The target is thioredoxin from Diptera: MVYTVTSKSDFDQQLENAGDKLVVVDFFATWCGPCKMIAPRLQELSNEYADKIVVIKVDVDECEDVAMEYNISSMPTFLFIKKKQELEKFAGANAEKLLATIQKHA

The starting antibody Fv, numbered sequentially along its heavy (H:) and light (L:) chains, is: VH: EVQLVQSGAEVKKPGSSVKVSCKASGGTFRNDLISWVRQAPGQGLEWMGGIFVIFGTANYAQKFQGRVTITADESTSTAYMELSSLRSEDTAVYYCARSDNDDFMLLDSWGQGTLVTVSS VL: NFMLTQPHSVSESPGKTVTISCTRSSGSIRRSNVYWYQQRPGSAPTTVIYRDDKRPSGVPDRFSGSIDSSSNSASLTISGLKTEDEADYYCQSFDFKGASMVFGGGTKLTVL

A model of the two together, with the target as the first chain:
Amino acid sequence: MVYTVTSKSDFDQQLENAGDKLVVVDFFATWCGPCKMIAPRLQELSNEYADKIVVIKVDVDECEDVAMEYNISSMPTFLFIKKKQELEKFAGANAEKLLATIQKHA
Amino acid sequence: EVQLVQSGAEVKKPGSSVKVSCKASGGTFRNDLISWVRQAPGQGLEWMGGIFVIFGTANYAQKFQGRVTITADESTSTAYMELSSLRSEDTAVYYCARSDNDDFMLLDSWGQGTLVTVSS
Amino acid sequence: NFMLTQPHSVSESPGKTVTISCTRSSGSIRRSNVYWYQQRPGSAPTTVIYRDDKRPSGVPDRFSGSIDSSSNSASLTISGLKTEDEADYYCQSFDFKGASMVFGGGTKLTVL
């Protein structure tokens, strides 16, 4: 459902395993207040759209190389990928925008 | 629009402590990061620390670790900064500033500042 | 643990363009967003640029921000200088390792 990657190779494997599903990537840090606030909503959306999306989380302190690769400079940042291609990226704990972006690309 | 109103100026003796308050209005205080930034006369801005109100735990600049305590009271929408073991070098204007949950790195609202003078 | 270095002062004539640099000492300038604040004497700072190059509502479009990876720096550019632009300017970024904000030393802009 929602999976936290442990490394860049793990991240790349999750992108591969997603197939044709929309991958929603949540870049977060454990000390980040807004990141924790939006986490329950992300879980709900992961369950609601389980047949269309894969949700993965990247701790920017644990996976700095992934965060650098995607130019993550704020948190939370949501990255939307399909077939390994970046579709959209935005920062901030905006639940309405998160839903709308999932609906747009799923 | 968020407004931050700070407590009034204080004159303190070396070795004492000061506690400055910062009352927020016009926003969802619980969702905010409240930072404390000081500015000595003629000097630049210096971040002291900040609190994600929802967690109730604070992060501090290394320079101030052990001397500063930042707290928040959700019931009064008020943050506090207490600086202990005051020295003359702590004479400064102390600002509170807030970030919302859209961008915790942006200090988008600032209090008016509180002058703390430490003199023997 | 990084520092942001700004020139101590800059000056330029009304109508001209000034650029204030902000150089990061270690790690990439692109690792965290850069913010710029204007502070007039006796006042709290106000935001003129956020997220590297964006202007808040009410900030004139003659203020712009940019990032240069090759020099590991951010820049605030003010074109069409006006006397009311005379102020101190601070860049700010965030250190994720320390969960802390980092300010540059500040630049006094004089409009002659």

Every structure and binding outcome here is a computational prediction, not a measurement.

Does L:A99P give the target a stronger partner than the starting design? Yes, it is predicted to. Both alanine and proline at this CDR-L3 position rest against target Trp31, so the contacts don't explain the gain, though proline may steady the loop. This candidate becomes the parent sequence.

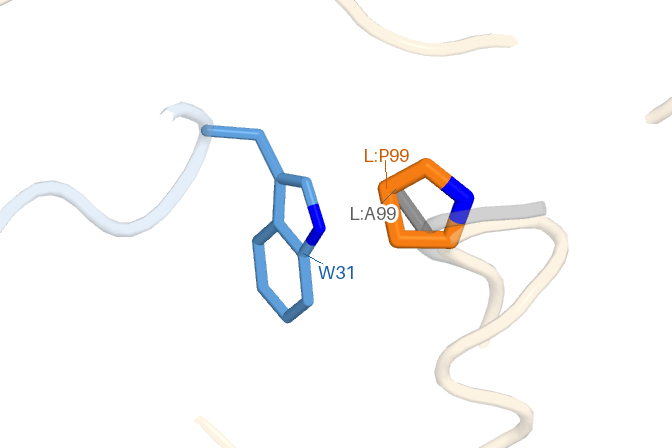
L:A99P beside target Trp31, with the old side chain gray, the new one orange and target residues blue. These views use one predicted model apiece and draw its polar contacts as dashes; the text follows the consensus of the predictions, so the two can differ.

Would H:N101P + H:D102L + L:N33D bind less well than the parent sequence? Yes, far less well, by prediction. In the parent's CDR-H3, H:Asn101 lies against target Pro34 and Met37 and shares a backbone hydrogen bond with Ala93, while H:Asp102 only grazes target Gly92 and Ala93. In CDR-L1, L:Asn33 hydrogen-bonds to target Ser73. The candidate cannot be placed reliably, and no single mutation can yet be blamed.

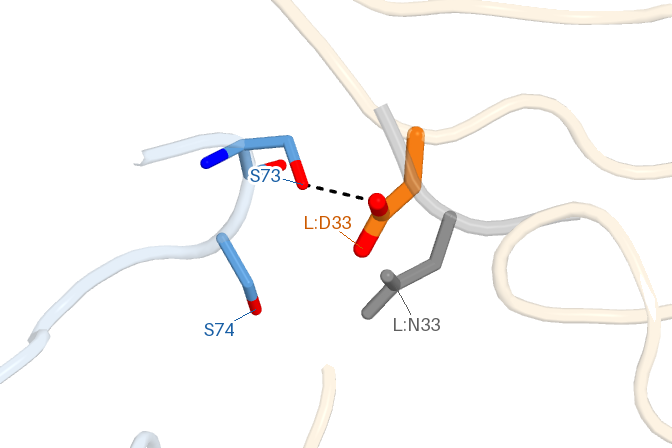
L:N33D with target Ser73 and Ser74.

Would you expect H:N101P alone to help the binder engage? No, it should greatly hinder engagement, and no convincing bound structure emerges. Proline restricts the backbone and lacks an amide hydrogen, so it may disrupt the loop's pairing with target Ala93.

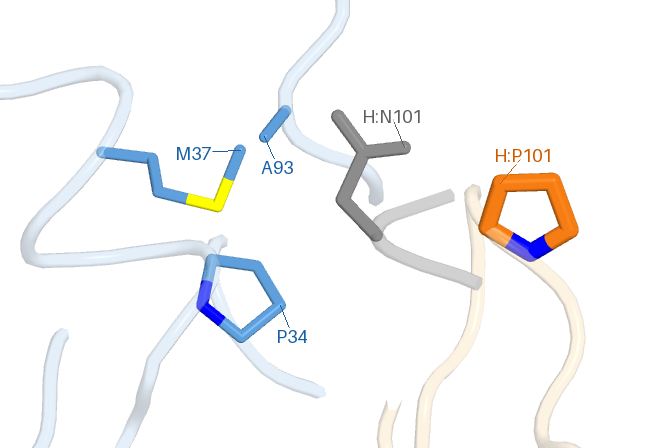
H:N101P with target Pro34, Met37 and Ala93.

Is H:N101V + L:R31M + L:K97T a weaker or stronger partner? Much weaker, the prediction suggests. Branched valine replaces the asparagine beside target Ala93, and CDR-L3 gives up the lysine that forms a salt bridge with target Glu64. L:Arg31 only skims target Met68, Ile72 and Ser73 in the parent. Without a trustworthy complex, the cause stays open.

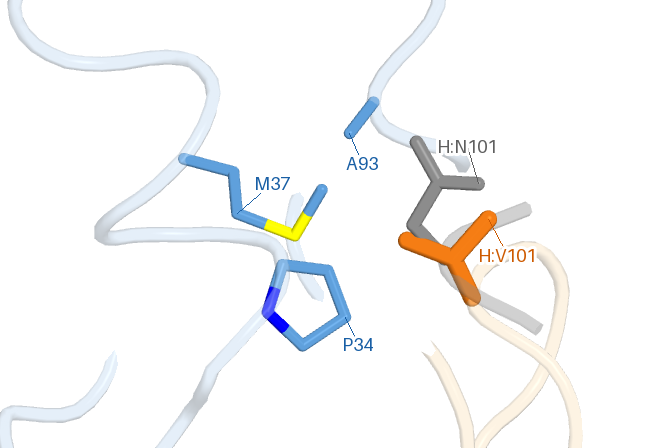
H:N101V with target Pro34, Met37 and Ala93.

Is H:N101I + H:F104K + L:N33Q predicted to bind more strongly? No, far more weakly, and its placement is uncertain. The parent's H:Phe104 nestles among target Trp31, Cys32, Pro34 and Met75, a nonpolar patch unlikely to suit a charged lysine. However, the asparagines bonded to target Ala93 and Ser73 change too, and either could contribute.

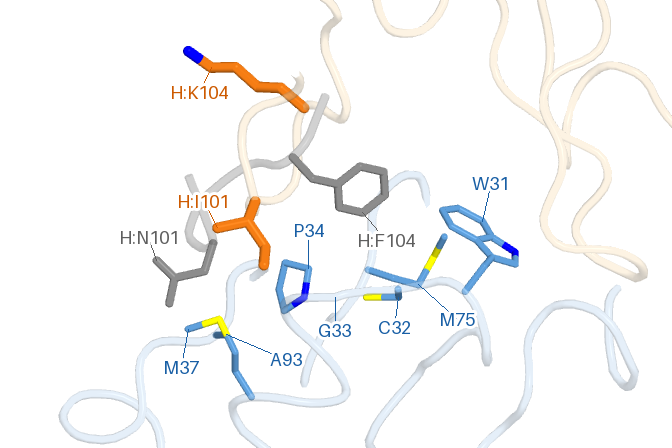
H:N101I + H:F104K with target Trp31, Cys32, Pro34, Met37, Met75 and Ala93.

What does H:N31T + H:N101P do to complex formation? It is predicted to be strongly disfavoured, with no dependable binding arrangement. In the parent's CDR-H1, H:Asn31 leans on target Met37. Since the proline is damaging by itself, we learn little about the threonine.

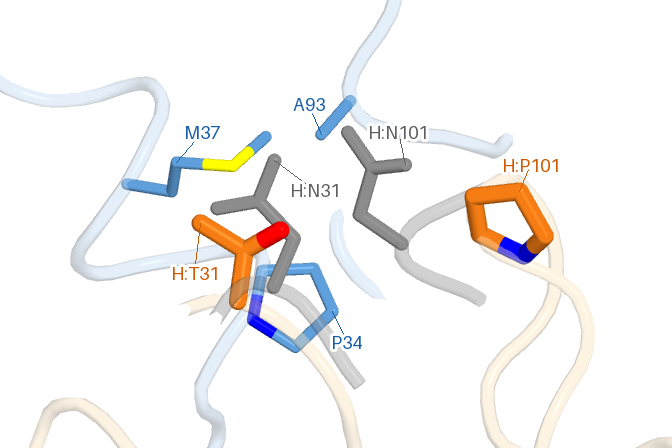
H:N31T + H:N101P laid onto the parent's pose, with target Pro34, Met37 and Ala93.

Does H:F52L + L:K97S give the target a stronger partner? No, a much weaker one is predicted, and it finds no clear position on the target. The parent's H:Phe52, in CDR-H2, covers target Trp31, Gly33 and Pro34. Leucine may cover them less well, but serine also removes the charge paired with target Glu64, so either loss could matter.

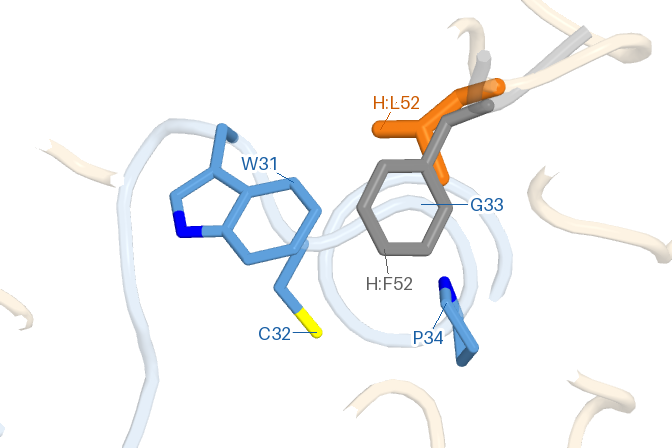
H:F52L with target Trp31, Cys32, Gly33 and Pro34.

Would H:D102L + L:N33D bind less well than the parent sequence? No, it is expected to bind far better. H:Leu102 settles against target Asn94, where the aspartate only brushed nearby Gly92 and Ala93. L:Asp33 keeps the hydrogen bonding to target Ser73 and adds close packing there. Either mutation could drive the gain, which H:N101P apparently masked earlier. Both join the parent sequence.

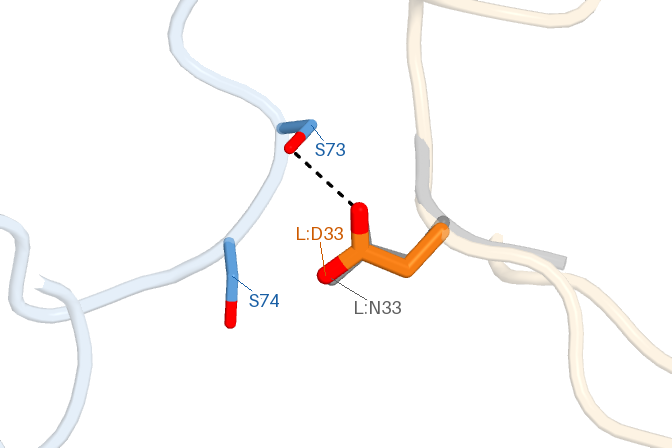
L:N33D with target Ser73 and Ser74.

Would you expect H:N31T + H:I54L + H:L106N to help engagement? No, it should hinder it severely. In the parent, H:Asn31 touches target Met37, and H:Ile54 of CDR-H2 fits against target Gly33, Lys36 and Met37. H:Leu106 makes no consistent target contact, though it might support CDR-H3. The modelled complex is too uncertain to show which change matters.

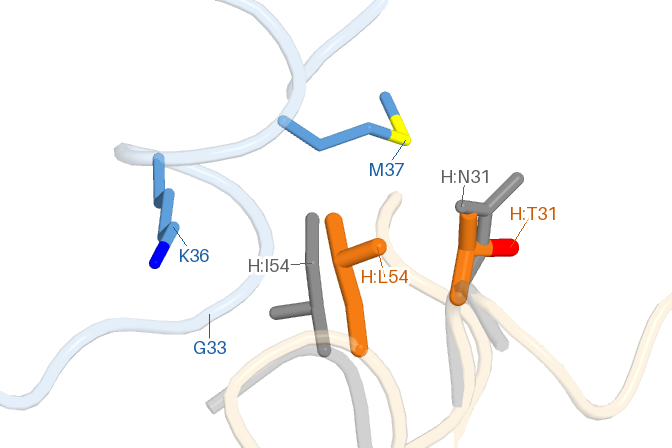
H:N31T + H:I54L laid onto the parent's pose, with target Gly33, Lys36 and Met37.

Is H:I54L + H:N101A + L:D33P a weaker or stronger partner? Far weaker, as computed. H:Leu54 retains only target Met37, and neighbouring H:Phe52 and H:Phe55 lose their hold on target Trp31. H:Ala101 keeps its packing and backbone pairing but lacks the asparagine's side-chain bond to target Ala93. L:Pro33 still touches target Ser73 without hydrogen-bonding to it. Any of these losses could contribute.

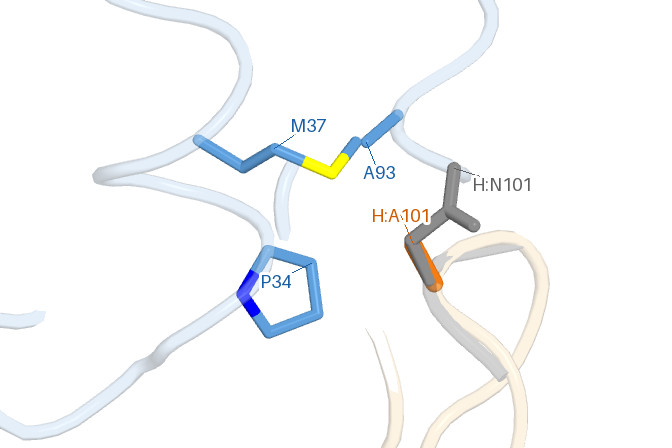
H:N101A with target Pro34, Met37 and Ala93.

Is H:I54L alone predicted to bind more strongly? No, more weakly. Leucine loses target Gly33 and Lys36 and scarcely reaches Met37. H:Phe52 and H:Phe55 again leave target Trp31, and the latter also leaves Cys32. The two side chains are equal in size, so isoleucine's branching near the backbone probably helps seat CDR-H2 on this helix.

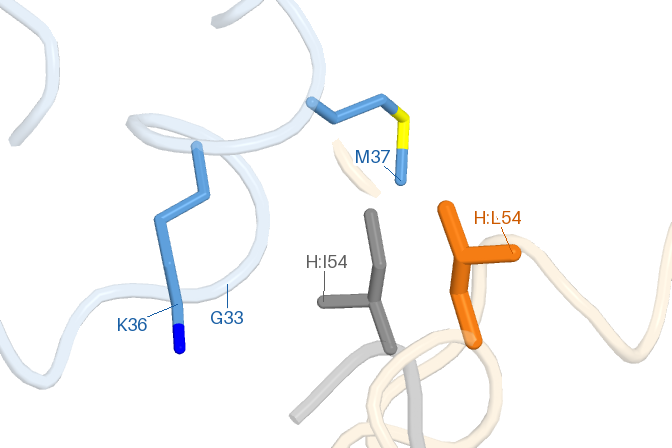
H:I54L with target Gly33, Lys36 and Met37.

How does H:T28N + H:F52W + H:M105Q affect complex formation? It is predicted to be favoured. Where methionine simply rested on target Ser74, H:Gln105 hydrogen-bonds to it and to the backbone of Ser73, although L:Asp33 loses its backbone pairing with that serine. H:Trp52 lays a larger ring on the same target stretch, Trp31 to Pro34, while neither residue at H:28 makes steady contact. The new bonds or broader ring may explain the gain, but neither is tested alone. All three mutations are carried forward.

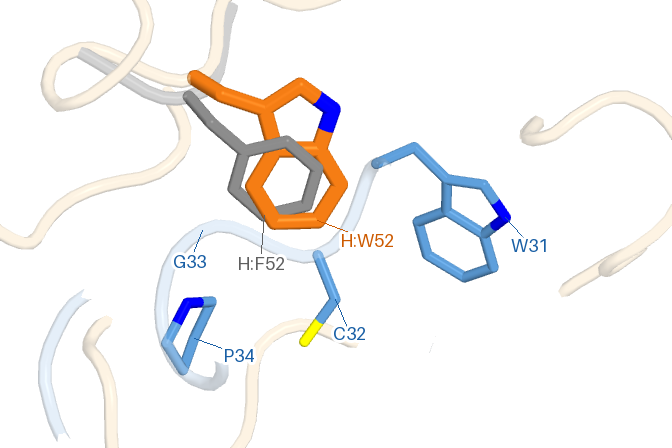
H:F52W with target Trp31, Cys32, Gly33 and Pro34.

Does H:I54D + H:D103L give the target a stronger partner? No, the prediction is a far weaker one. H:Asp54 keeps only a glancing contact with target Met37, and H:Trp52 and H:Phe55 come away from target Trp31. Position H:103 hardly meets target Ser74 either way, and H:Leu102 gains contact with target Ala93. A short, charged side chain probably cannot replace isoleucine's packing, though the other mutation may contribute.

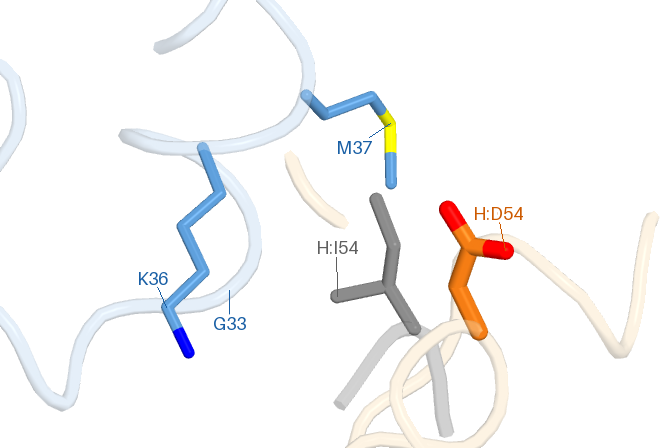
H:I54D with target Gly33, Lys36 and Met37.

Would H:D100W bind less well than the parent sequence? Yes, it is modelled to bind much less well. This CDR-H3 aspartate only grazes target Pro34, and tryptophan finds no lasting target contact. The binder shifts: H:Ile54 leaves target Gly33 and Lys36, while target Trp31 trades H:Phe55 for H:Leu33, H:Trp47 and H:Thr57. The bulky ring seems incompatible with the original seating.

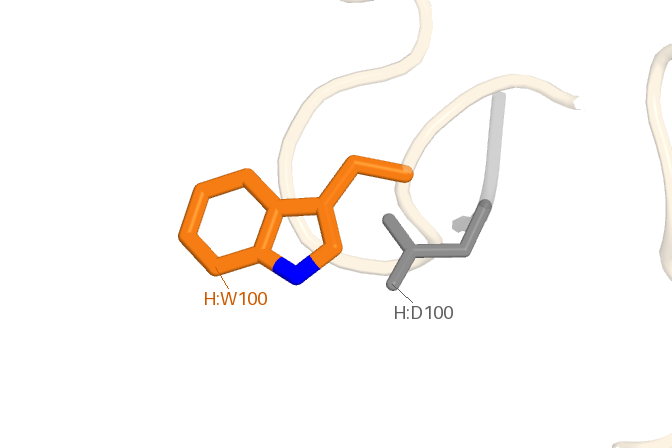
H:D100W with the parent laid onto the new pose and no target residue close enough to draw.

Would you expect H:F104L + L:F96L to help engagement? No, it should hinder it considerably. Both leucines still reach target Trp31 and Met75, but H:Leu104 loses target Cys32 and Pro34, and L:Leu96 in CDR-L3 loses target Ser73. H:Trp52 and H:Ile54 shed contacts as well. Hydrophobicity alone seems insufficient, with an aromatic ring probably needed at one or both positions.

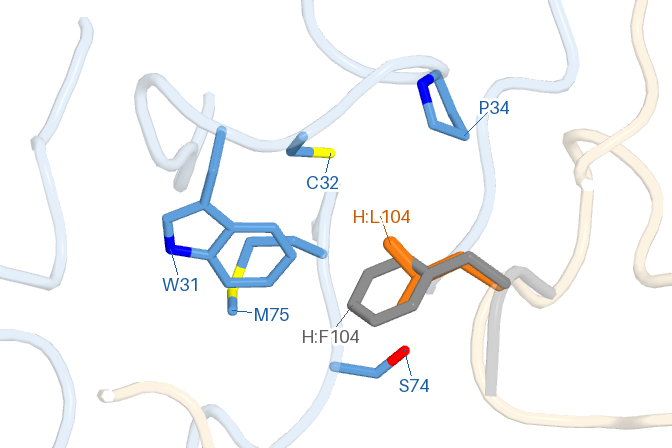
H:F104L with target Trp31, Cys32, Pro34, Ser74 and Met75.

Is H:Q105Y a weaker or stronger partner? Much weaker, by prediction, with no reliable bound structure. Tyrosine removes the amide that bonds to target Ser73 and Ser74, and its rigid ring may not fit where flexible glutamine and methionine do.

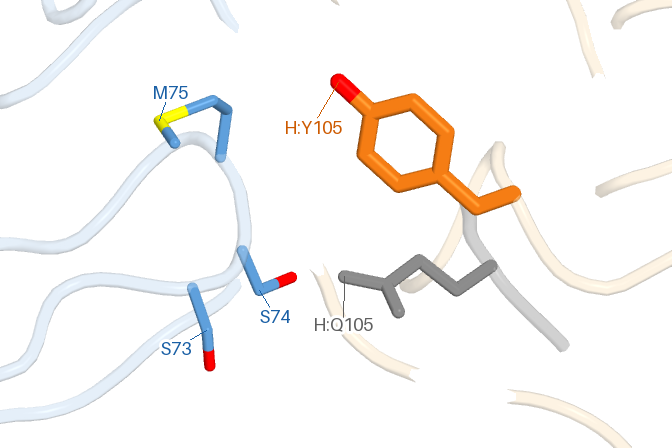
H:Q105Y with target Ser73, Ser74 and Met75.

The best design carries H:T28N + H:F52W + H:D102L + H:M105Q + L:N33D + L:A99P and is predicted to bind far better than the start: VH: EVQLVQSGAEVKKPGSSVKVSCKASGGNFRNDLISWVRQAPGQGLEWMGGIWVIFGTANYAQKFQGRVTITADESTSTAYMELSSLRSEDTAVYYCARSDNLDFQLLDSWGQGTLVTVSS VL: NFMLTQPHSVSESPGKTVTISCTRSSGSIRRSDVYWYQQRPGSAPTTVIYRDDKRPSGVPDRFSGSIDSSSNSASLTISGLKTEDEADYYCQSFDFKGPSMVFGGGTKLTVL

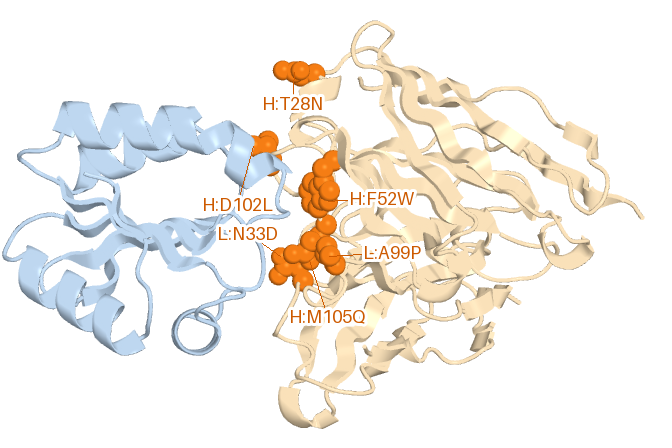
The final complex, with the target pale blue, the binder pale orange and side chains that differ from the start as orange spheres.

The predictions favour a binder that surrounds the target's Trp31 to Pro34 stretch and nearby Met75 with aromatic rings: H:Trp52, H:Phe55, H:Phe104, L:Phe94 and L:Phe96, with L:Pro99 alongside. They prefer isoleucine at H:54, against the target's Gly33 to Met37 helix, and retain asparagine at H:101, bonded to the backbone of target Ala93.

Around target Ser73 and Ser74, the favoured design offers the hydrogen-bonding side chains H:Gln105 and L:Asp33, while H:Leu102 packs against target Asn94, though each arrives with other mutations. The predictions argue most directly against proline at H:101, leucine at H:54 and bulky rings at H:100 or H:105. Combined mutations also suggest avoiding charge at H:54 or H:104, and keeping the central aromatics from shrinking to leucine.